# Tuning an antibody Fv against a bacterial DUF6429 protein

A lysine stands out from a helix rich in acidic residues on the target, a bacterial DUF6429 domain-containing protein. The binder facing it is an antibody Fv. Nothing here comes from an assay: all structures and effects on binding are a model's predictions.

Target: MEEKIKELTLLLMYLTSFTERGYDVKKAWKGYDFDIMNNLDEQGFINSGRNRNKSVVITEDGEKYAEELIKKYGVEQ

Starting design: VH: EVQLVQSGAEVKKPGASVKVSCKASGYTFTDYNIHWVRQAPGQGLEWIGYIMLPIDRPTYARKFQGRVTMTADTSTSTVYMELSSLRSEDTAVYYCARLLKPSQKELAYWGQGTLVTVSS VL: DVQVTQSPSSLSASVGDRVTITCRSSQSIDYDDLYNYISWYLHKPGKAPQLLIYEDSNRASGVPDRFSGSGSGTDFTLTISSLQPEDFATYYCQQYYRSTLTFGQGTKVEIK

The predicted pose of the binder on its target:
């Protein structure tokens, strides 16, 4: 259950991700469970950076994992 | 404790393929990506790509797209890199390497290297 | 793609000398959410590369404190405060950006 919640959290972050002008990097808003967000950061799937931004970067590894999760959970693209 | 042990040296003819193995021990194999880096004689280090575990998904440097294949066997904790259509310029020592931490981008643990010689 | 250029390509030095190697990135990367760190490696013939400095300025485990890294933006520096006999080697900087690792061309440090 906890592993599935973590996977669905990353997937939701990816599906609702946004980019900022001039940067080809996907970002997601903070606001998910702190322990899950920290775990995703430690695994290298998101990067919170050093500042107090309201958003995090979804790493290239995070994007690739989310693409596999789209397949696993049958999300229509 | 972390060890990456590579297969032995290989001599190949132009146009052939080579497959280098990298056996990991001392850590949870699927928690870390494995990168491949080479050094040709008289040249600097050149990044080839990496394979993302546990999803077994490779990413290759643009220069190697179409010629390189990376795979993993979790039952033996082994990663493979296969380079096809070999040319003399592919003569190099090939290294596998692991990150310091999953979230890091530094190659902290290296295999001993595998010399691949491509000669006619 | 990010390109990384080291300077100098080679240098000759004596034991005890202060040595400075620079690494320049083609891309300025000064935003927190786009942090791209520089790492430094030592490489001797017949041995695997050895990580010296990670995240611009942190020494890897077991690396003597005569090695230091600094810099930001596009310009980064590795300094060896007092060169020792075992420090004669080739040094590489490495940058990560958008799923790619890029090594500098290397700096060979030779005994004078």
């Amino acid at each position: 259950m906890e592993e599935k919640i973590k996977e669905l959290t990353l997937l939701l972050m990816y599906l609702t991700s946004f980019t900022e002008r001039g940067y080809d990097v996907k970002k997601a808003w903070k606001g998910y469970d702190f322990d899950i967000m920290n775990n995703l950061d430690e695994q290298g799937f998101i990067n919170s950076g050093r500042n107090r931004n309201k958003s995090v970067v979804i790493t290239e590894d995070g994007e690739k994992y989310a693409e596999e999760l789209i397949k696993k959970y049958g999300v229509e693209q | 404790e972390v060890q990456l042990v590579q297969s032995g040296a290989e001599v190949k003819k132009p146009g052939a393929s080579v497959k280098v193995s990298c056996k990991a021990s001392g850590y949870t194999f699927t928690d870390y990506n494995i990168h491949w880096v080479r050094q040709a004689p008289g040249q600097g280090l050149e990044w080839i790509g990496y394979i993302m575990l546990p999803i077994d998904r490779p990413t290759y440097a643009r220069k190697f797209q179409g010629r390189v294949t990376m795979t993993a066997d979790t039952s033996t904790s082994t990663v493979y890199m296969e380079l096809s259509s070999l040319r003399s310029e592919d003569t190099a020592v090939y290294y596998c390497a692991r990150l310091l931490k999953p979230s890091q981008k530094e190659l902290a643990y290296w295999g001993q290297g595998t010399l691949v010689t491509v000669s006619s | 793609d990010v390109q990384v250029t080291q300077s100098p390509s080679s240098l000759s030095a004596s034991v005890g000398d202060r040595v400075t190697i620079t690494c320049r990135s083609s891309q300025s990367i000064d935003y927190d959410d786009l942090y791209n760190y520089i790492s430094w490696y030592l490489h001797k013939p017949g041995k695997a590369p050895q990580l010296l400095i990670y995240e611009d300025s942190n020494r890897a485990s077991g690396v003597p404190d005569r090695f230091s890294g600094s810099g930001s933006g596009t310009d980064f520096t590795l300094t060896i405060s007092s060169l020792q006999p075992e420090d004669f080697a080739t040094y590489y900087c490495q940058q990560y950006y958008r799923s790619t690792l890029t090594f500098g061309q290397g700096t060979k440090v030779e005994i004078k």

Binder residues carry H: (heavy chain) or L: (light chain), and target residues have no prefix. Numbering is sequential along each chain.

That lysine, Lys64, initially hydrogen-bonds with H:Tyr50 and H:Thr59, while nearby Asp61 does so with H:Asn33 and H:Tyr50. CDR-H3 rests on Glu42 and Gln43, and CDR-L1 reaches the target's loops. Each variant is built from and compared with the working design, the best so far.

## H:p.Arg57Ala/H:p.Ser103Phe

What happens when CDR-H2 loses an arginine and CDR-H3 gains an aromatic ring?

Prediction: The pair is expected to diminish binding greatly and is dropped. H:Arg57 forms salt bridges with Glu67 and Glu68, and H:Ser103 touches Glu42, but the variant cannot be placed reliably. Lost charge pairing or added bulk could be responsible.

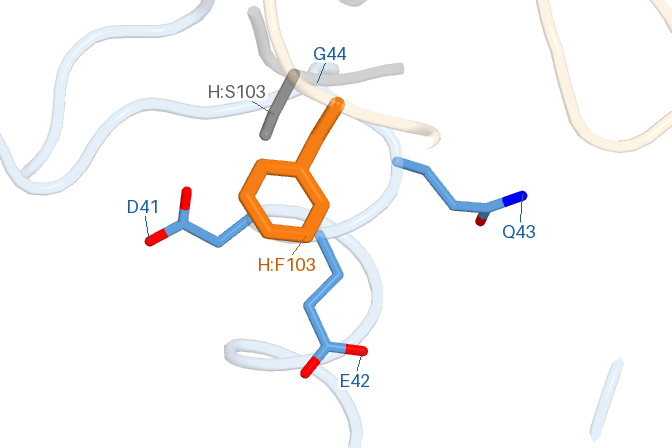
H:p.Ser103Phe near Glu42 and Gln43, with the old side chain gray, the new one orange and target residues blue. Only one of the repeated predictions is pictured each time, with dashes for its possible hydrogen bonds; a bond that most other predictions lack is treated as absent in the text.

## H:p.Pro102His

How does histidine fare in place of this CDR-H3 proline?

Prediction: Modelled affinity decreases, so proline stays. It lies against Gln43, whereas the histidine variant's position is uncertain. Proline restricts the backbone and may hold the loop in a shape that fits.

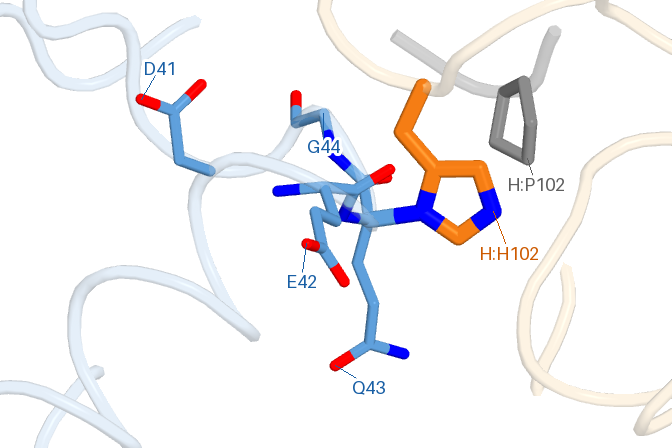
H:p.Pro102His beside Glu42 and Gln43.

## H:p.Ile55Met

What comes of exchanging one hydrophobic side chain for another in CDR-H2?

Prediction: The variant is a far poorer predicted binder and is discarded. H:Ile55 nestles against Tyr65 and Glu68; with methionine, no dependable complex emerges. A compact, branched side chain may fit here better than a long, flexible one.

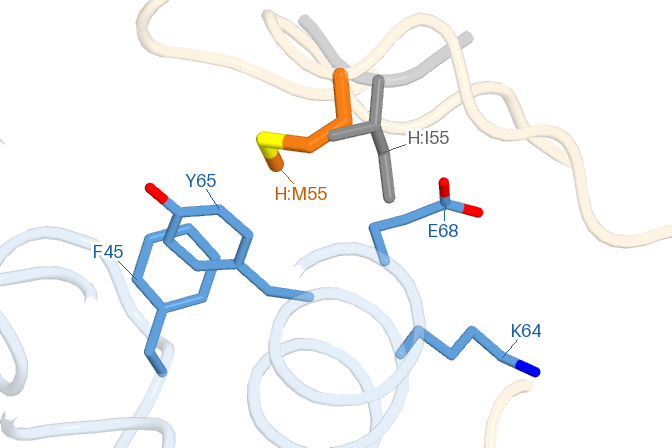
H:p.Ile55Met with Phe45, Lys64, Tyr65 and Glu68.

## L:p.Ser99Asp

What does a negative charge do in CDR-L3?

Prediction: The mutation is predicted to boost binding and enters the working design. Aspartate retains serine's contact with Glu60 and adds a salt bridge to Lys64, which plausibly outweighs any repulsion from the glutamate. Elsewhere, L:Asp33 gains a hydrogen bond to Asn53.

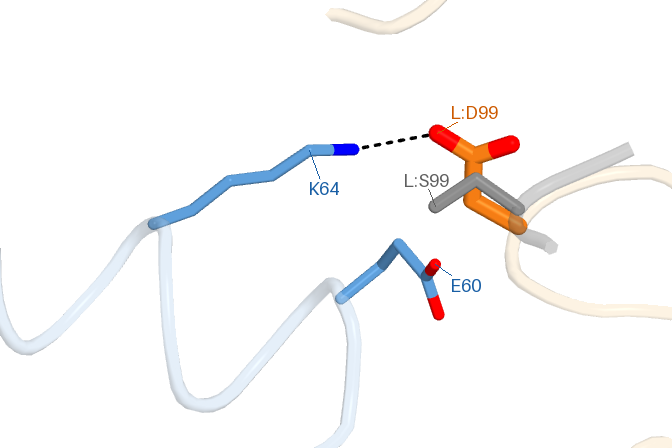
L:p.Ser99Asp with Glu60 and Lys64.

## H:p.Tyr50Glu/H:p.Ile55His

What if CDR-H2 becomes more polar?

Prediction: Computed affinity decreases sharply, and neither mutation is kept. H:Tyr50 hydrogen-bonds to Asp61 and Lys64, and H:Ile55 leans on Tyr65; the replacements' contacts cannot be trusted. Glutamate may repel Asp61, and histidine may spoil the hydrophobic fit.

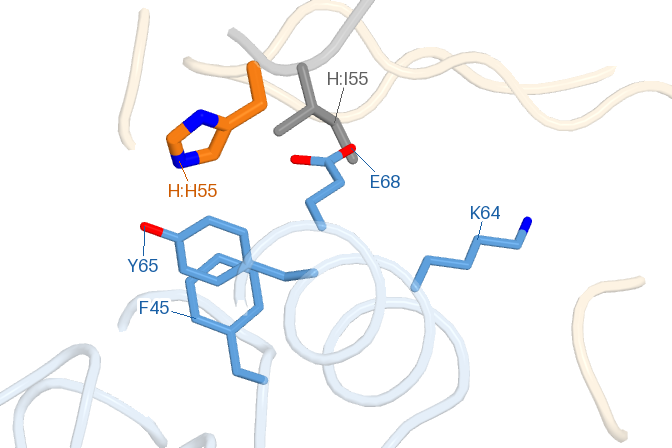
H:p.Ile55His with Phe45, Lys64, Tyr65 and Glu68.

## L:p.Asp32Glu

Does the length of this acidic CDR-L1 side chain matter?

Prediction: The mutation is predicted to be harmless but brings no gain, so it is not adopted. In the working design, aspartate touches Arg50. Glutamate gives up that contact and approaches the like-charged Glu20, apparently at little cost.

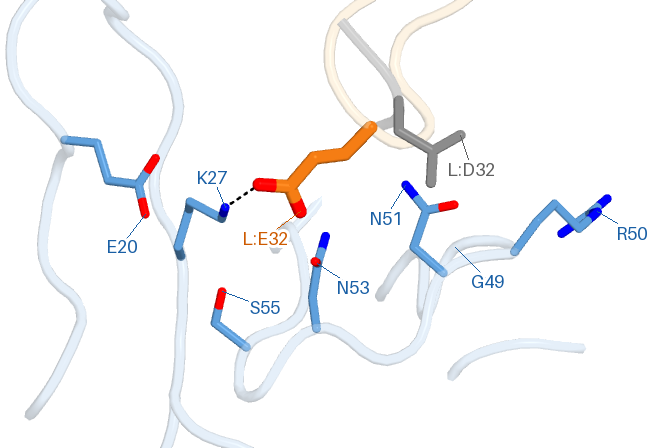
L:p.Asp32Glu among Glu20, Lys27, Arg50 and Asn51.

## L:p.Tyr31Asp

What follows when a CDR-L1 tyrosine becomes a small acid?

Prediction: Modelled affinity is essentially unchanged, and the working design stands. Aspartate meets Tyr23 as tyrosine does, although L:Asp33 loses its hydrogen bond to Asn53. The aromatic ring seems dispensable.

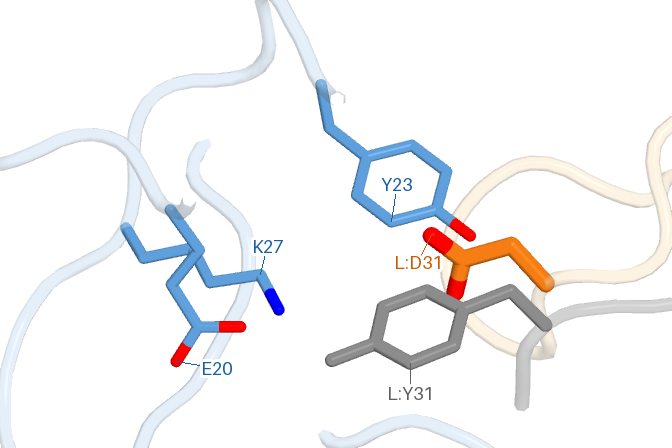
L:p.Tyr31Asp with Glu20, Tyr23 and Lys27.

## H:p.Pro54Ile/L:p.Tyr31Asp/L:p.Asp32Glu/L:p.Tyr35Phe

How do those two CDR-L1 mutations behave alongside two hydrophobic substitutions?

Prediction: This variant is a better predicted binder and becomes the working design. H:Ile54 reaches Phe45 and Tyr65, where proline has no lasting contact. L:Glu32 now forms a salt bridge with Arg50, the L:35 ring moves from Gly49 to Asn47, and L:Asp31 only grazes Tyr23. H:Ile55 gains contact with Lys64, while H:Met52 leaves Tyr65 and L:Asp33 loses its bond to Asn53.

Covering two aromatic residues with isoleucine is a plausible benefit, as is the new charge pair, but no single mutation can be credited.

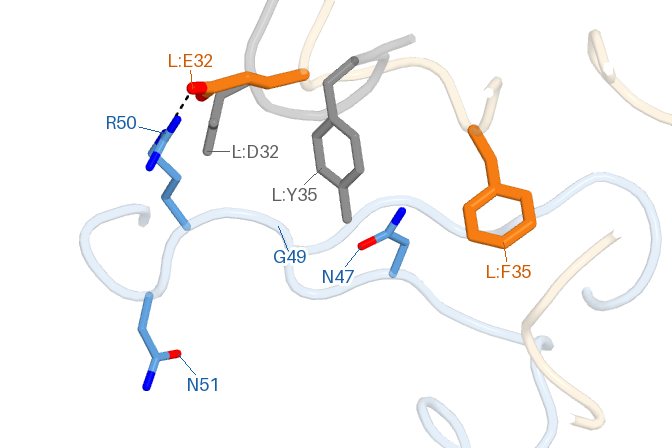
L:p.Asp32Glu/L:p.Tyr35Phe with Asn47, Gly49, Arg50 and Asn51.

## H:p.Ile55Pro/H:p.Pro102Lys/L:p.Asp31Glu/L:p.Thr100Val

What if one heavy-chain loop gains a proline and another loses one, alongside two light-chain mutations?

Prediction: The combination is predicted to be very harmful and is set aside. H:Pro55 keeps Tyr65 and Glu68 but misses Lys64, while H:Lys102 still meets Gln43. The two light-chain positions contact little or nothing, before or after. Although L:Arg98 gains a salt bridge to Glu63, H:Ile54 loses Tyr65 and H:Ser103 loses Glu42, suggesting that both heavy-chain loops fit less closely.

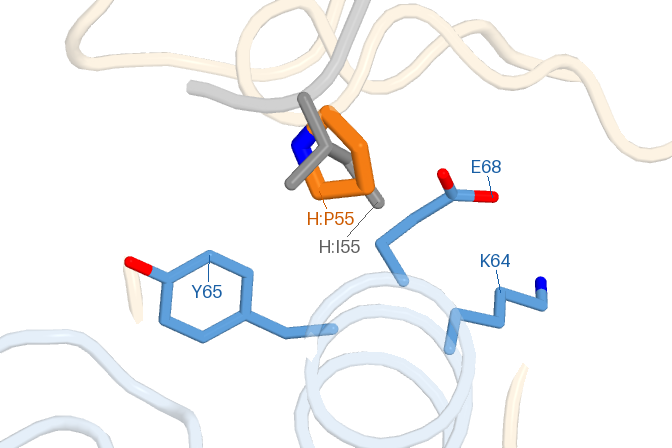
H:p.Ile55Pro with Lys64, Tyr65 and Glu68.

## H:p.Leu99Phe/H:p.Glu106Ser

What is the effect of mutating two CDR-H3 residues that make no consistent target contact?

Prediction: Computed affinity increases, and both mutations are carried forward. Neither new residue makes lasting contact, and a salt bridge from H:Lys105 to Asp61 disappears, so the contacts do not explain the gain. An effect on loop shape is possible.

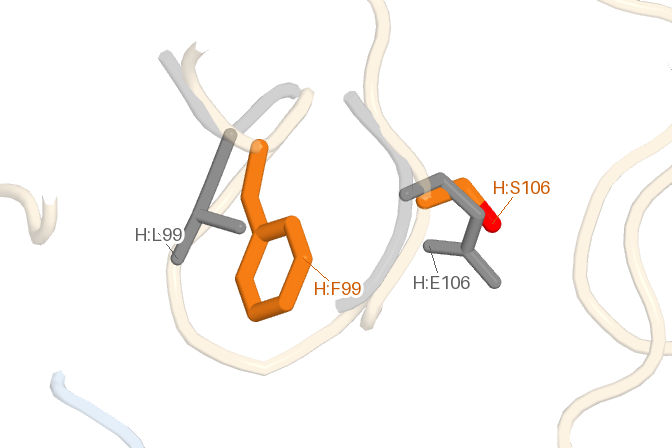
H:p.Leu99Phe/H:p.Glu106Ser, with no target residue near enough to draw.

## H:p.Asn33Asp

How does the interface respond when a CDR-H1 amide becomes an acid?

Prediction: The swap is predicted to diminish binding, so asparagine remains. Its hydrogen bond to Asp61 gives way to two neighboring negative charges, and L:Leu34 loses contact with Val25. Replacing a hydrogen-bond donor with a repelling carboxylate is the likely cause.

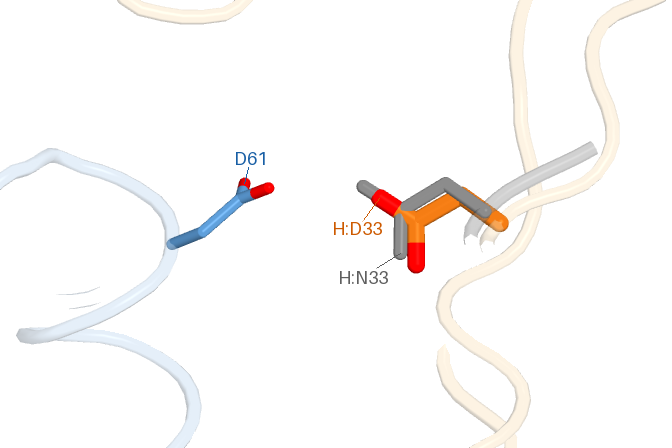
H:p.Asn33Asp beside Asp61.

## H:p.Ile55Leu/H:p.Ser103Glu/L:p.Leu34Trp/L:p.Asp99Lys

What results from reshaping two hydrophobic residues and altering two charges?

Prediction: Modelled affinity decreases steeply, and the variant is dropped. It has no reliable placement, so only the old contacts offer clues. L:Lys99 would face Lys64 in place of a salt-bridging acid, and H:Glu103 would sit by Glu42, both inviting repulsion. The packing of H:Ile55 on the helix and L:Leu34 on Val25 may also be lost.

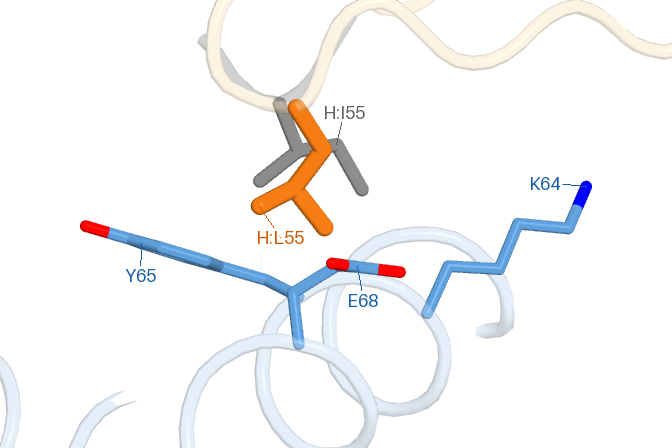
H:p.Ile55Leu overlaid on the working design's pose, with Lys64, Tyr65 and Glu68.

## L:p.Phe35Leu

How does leucine compare with phenylalanine in CDR-L1?

Prediction: The two are about equal in predicted affinity, and phenylalanine is retained. It touches Asn47 and Gly49 in the working design, while leucine reaches only Asn47. The glycine contact appears to add little.

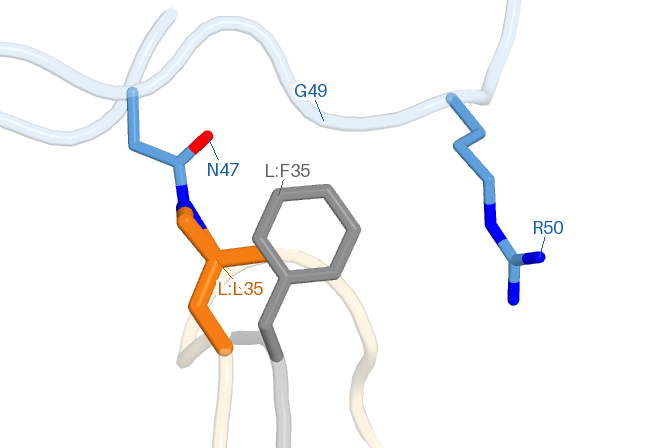
L:p.Phe35Leu with Asn47, Gly49 and Arg50.

## H:p.Pro102Val/H:p.Ser103Tyr/L:p.Leu34Phe/L:p.Arg98Tyr

What do three aromatic rings and a valine bring to the interface?

Prediction: Together they make a much poorer predicted binder, and none is kept. The original residues contact Gln43, Glu42, Val25 and Glu60, respectively, but the variant's arrangement is unresolved. Crowding, a looser CDR-H3 or loss of the L:Arg98 salt bridge could each contribute.

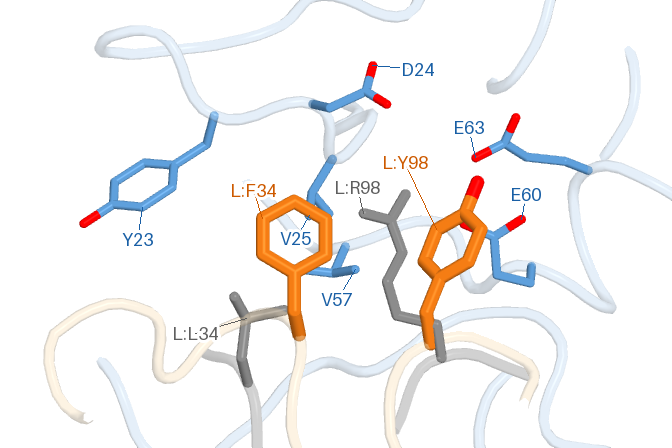
L:p.Leu34Phe/L:p.Arg98Tyr overlaid on the working design's pose, with Asp24, Val25, Glu60 and Glu63.

## H:p.Met52His

What happens when a polar ring replaces the CDR-H2 methionine?

Prediction: The mutation is predicted to be harmful, and methionine stays. H:Met52 lies against Asp61 and Lys64, whereas histidine touches Phe45 and Asp61 and hydrogen-bonds to the Gln43 backbone. The binder shifts, giving H:Ile54 and H:Ile55 new neighbors but breaking the hydrogen bonds from H:Asn33 to Asp61 and from H:Tyr50 to Lys64. H:Ile54 also leaves Tyr65. These losses probably outweigh the gains.

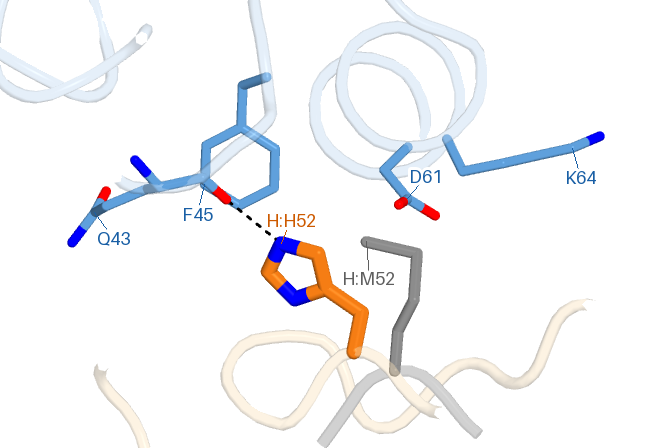
H:p.Met52His with Gln43, Phe45, Asp61 and Lys64.

## L:p.Arg98Tyr

What does this CDR-L3 tyrosine do on its own?

Prediction: Computed affinity decreases, so arginine is kept. Tyrosine touches Glu60 and Val25 but cannot reproduce arginine's salt bridge with Glu60. Charge pairing seems worth more here than extra packing.

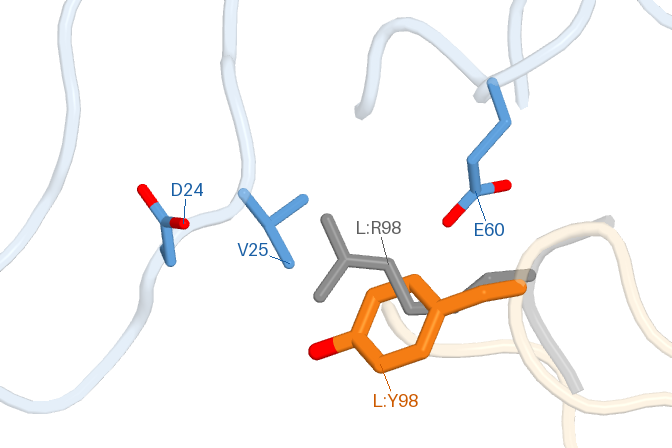
L:p.Arg98Tyr with Asp24, Val25 and Glu60.

## The resulting design

The best design overall carries H:p.Pro54Ile/H:p.Leu99Phe/H:p.Glu106Ser and L:p.Tyr31Asp/L:p.Asp32Glu/L:p.Tyr35Phe/L:p.Ser99Asp. It is a far better predicted binder than the starting design, and its interface is modelled with confidence.

Final design: VH: EVQLVQSGAEVKKPGASVKVSCKASGYTFTDYNIHWVRQAPGQGLEWIGYIMLIIDRPTYARKFQGRVTMTADTSTSTVYMELSSLRSEDTAVYYCARFLKPSQKSLAYWGQGTLVTVSS VL: DVQVTQSPSSLSASVGDRVTITCRSSQSIDDEDLFNYISWYLHKPGKAPQLLIYEDSNRASGVPDRFSGSGSGTDFTLTISSLQPEDFATYYCQQYYRDTLTFGQGTKVEIK

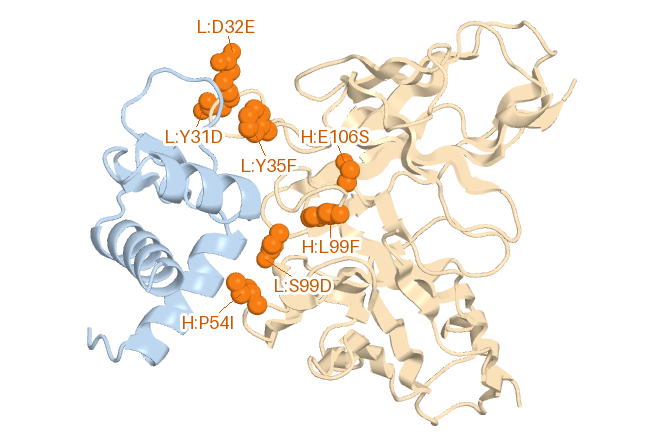
The whole final complex, with the target pale blue, the binder pale orange and side chains that differ from the start as orange spheres.

## What does this target want from a binder?

The predictions favor polar partners matched to the helix from Glu60 to Glu68. Asp61 takes hydrogen bonds from the neutral donors H:Asn33 and H:Tyr50. Lys64 is met by the hydroxyls of H:Tyr50 and H:Thr59 and by the acid L:Asp99. On either side, L:Arg98 pairs with Glu60 and H:Arg57 with Glu67.

They also favor close hydrophobic packing from CDR-H2, with methionine at H:52, isoleucine at H:55 and, though it is never varied alone, isoleucine at H:54 over Phe45 and Tyr65. In CDR-H3, they prefer H:Pro102 against Gln43 and the H:Phe99 and H:Ser106 pair away from direct contact. CDR-L1 supplies L:Asp33 for Lys27 and L:Leu34 for Val25, and tolerates the single substitutions tried at L:31, L:32 and L:35.

The predictions argue against an acid beside Asp61, histidine at H:52 or H:102, tyrosine in place of L:Arg98, and even the seemingly mild methionine at H:55. Larger residues at H:103 and lysine at L:99 also warrant caution, although that evidence comes only from combined mutations.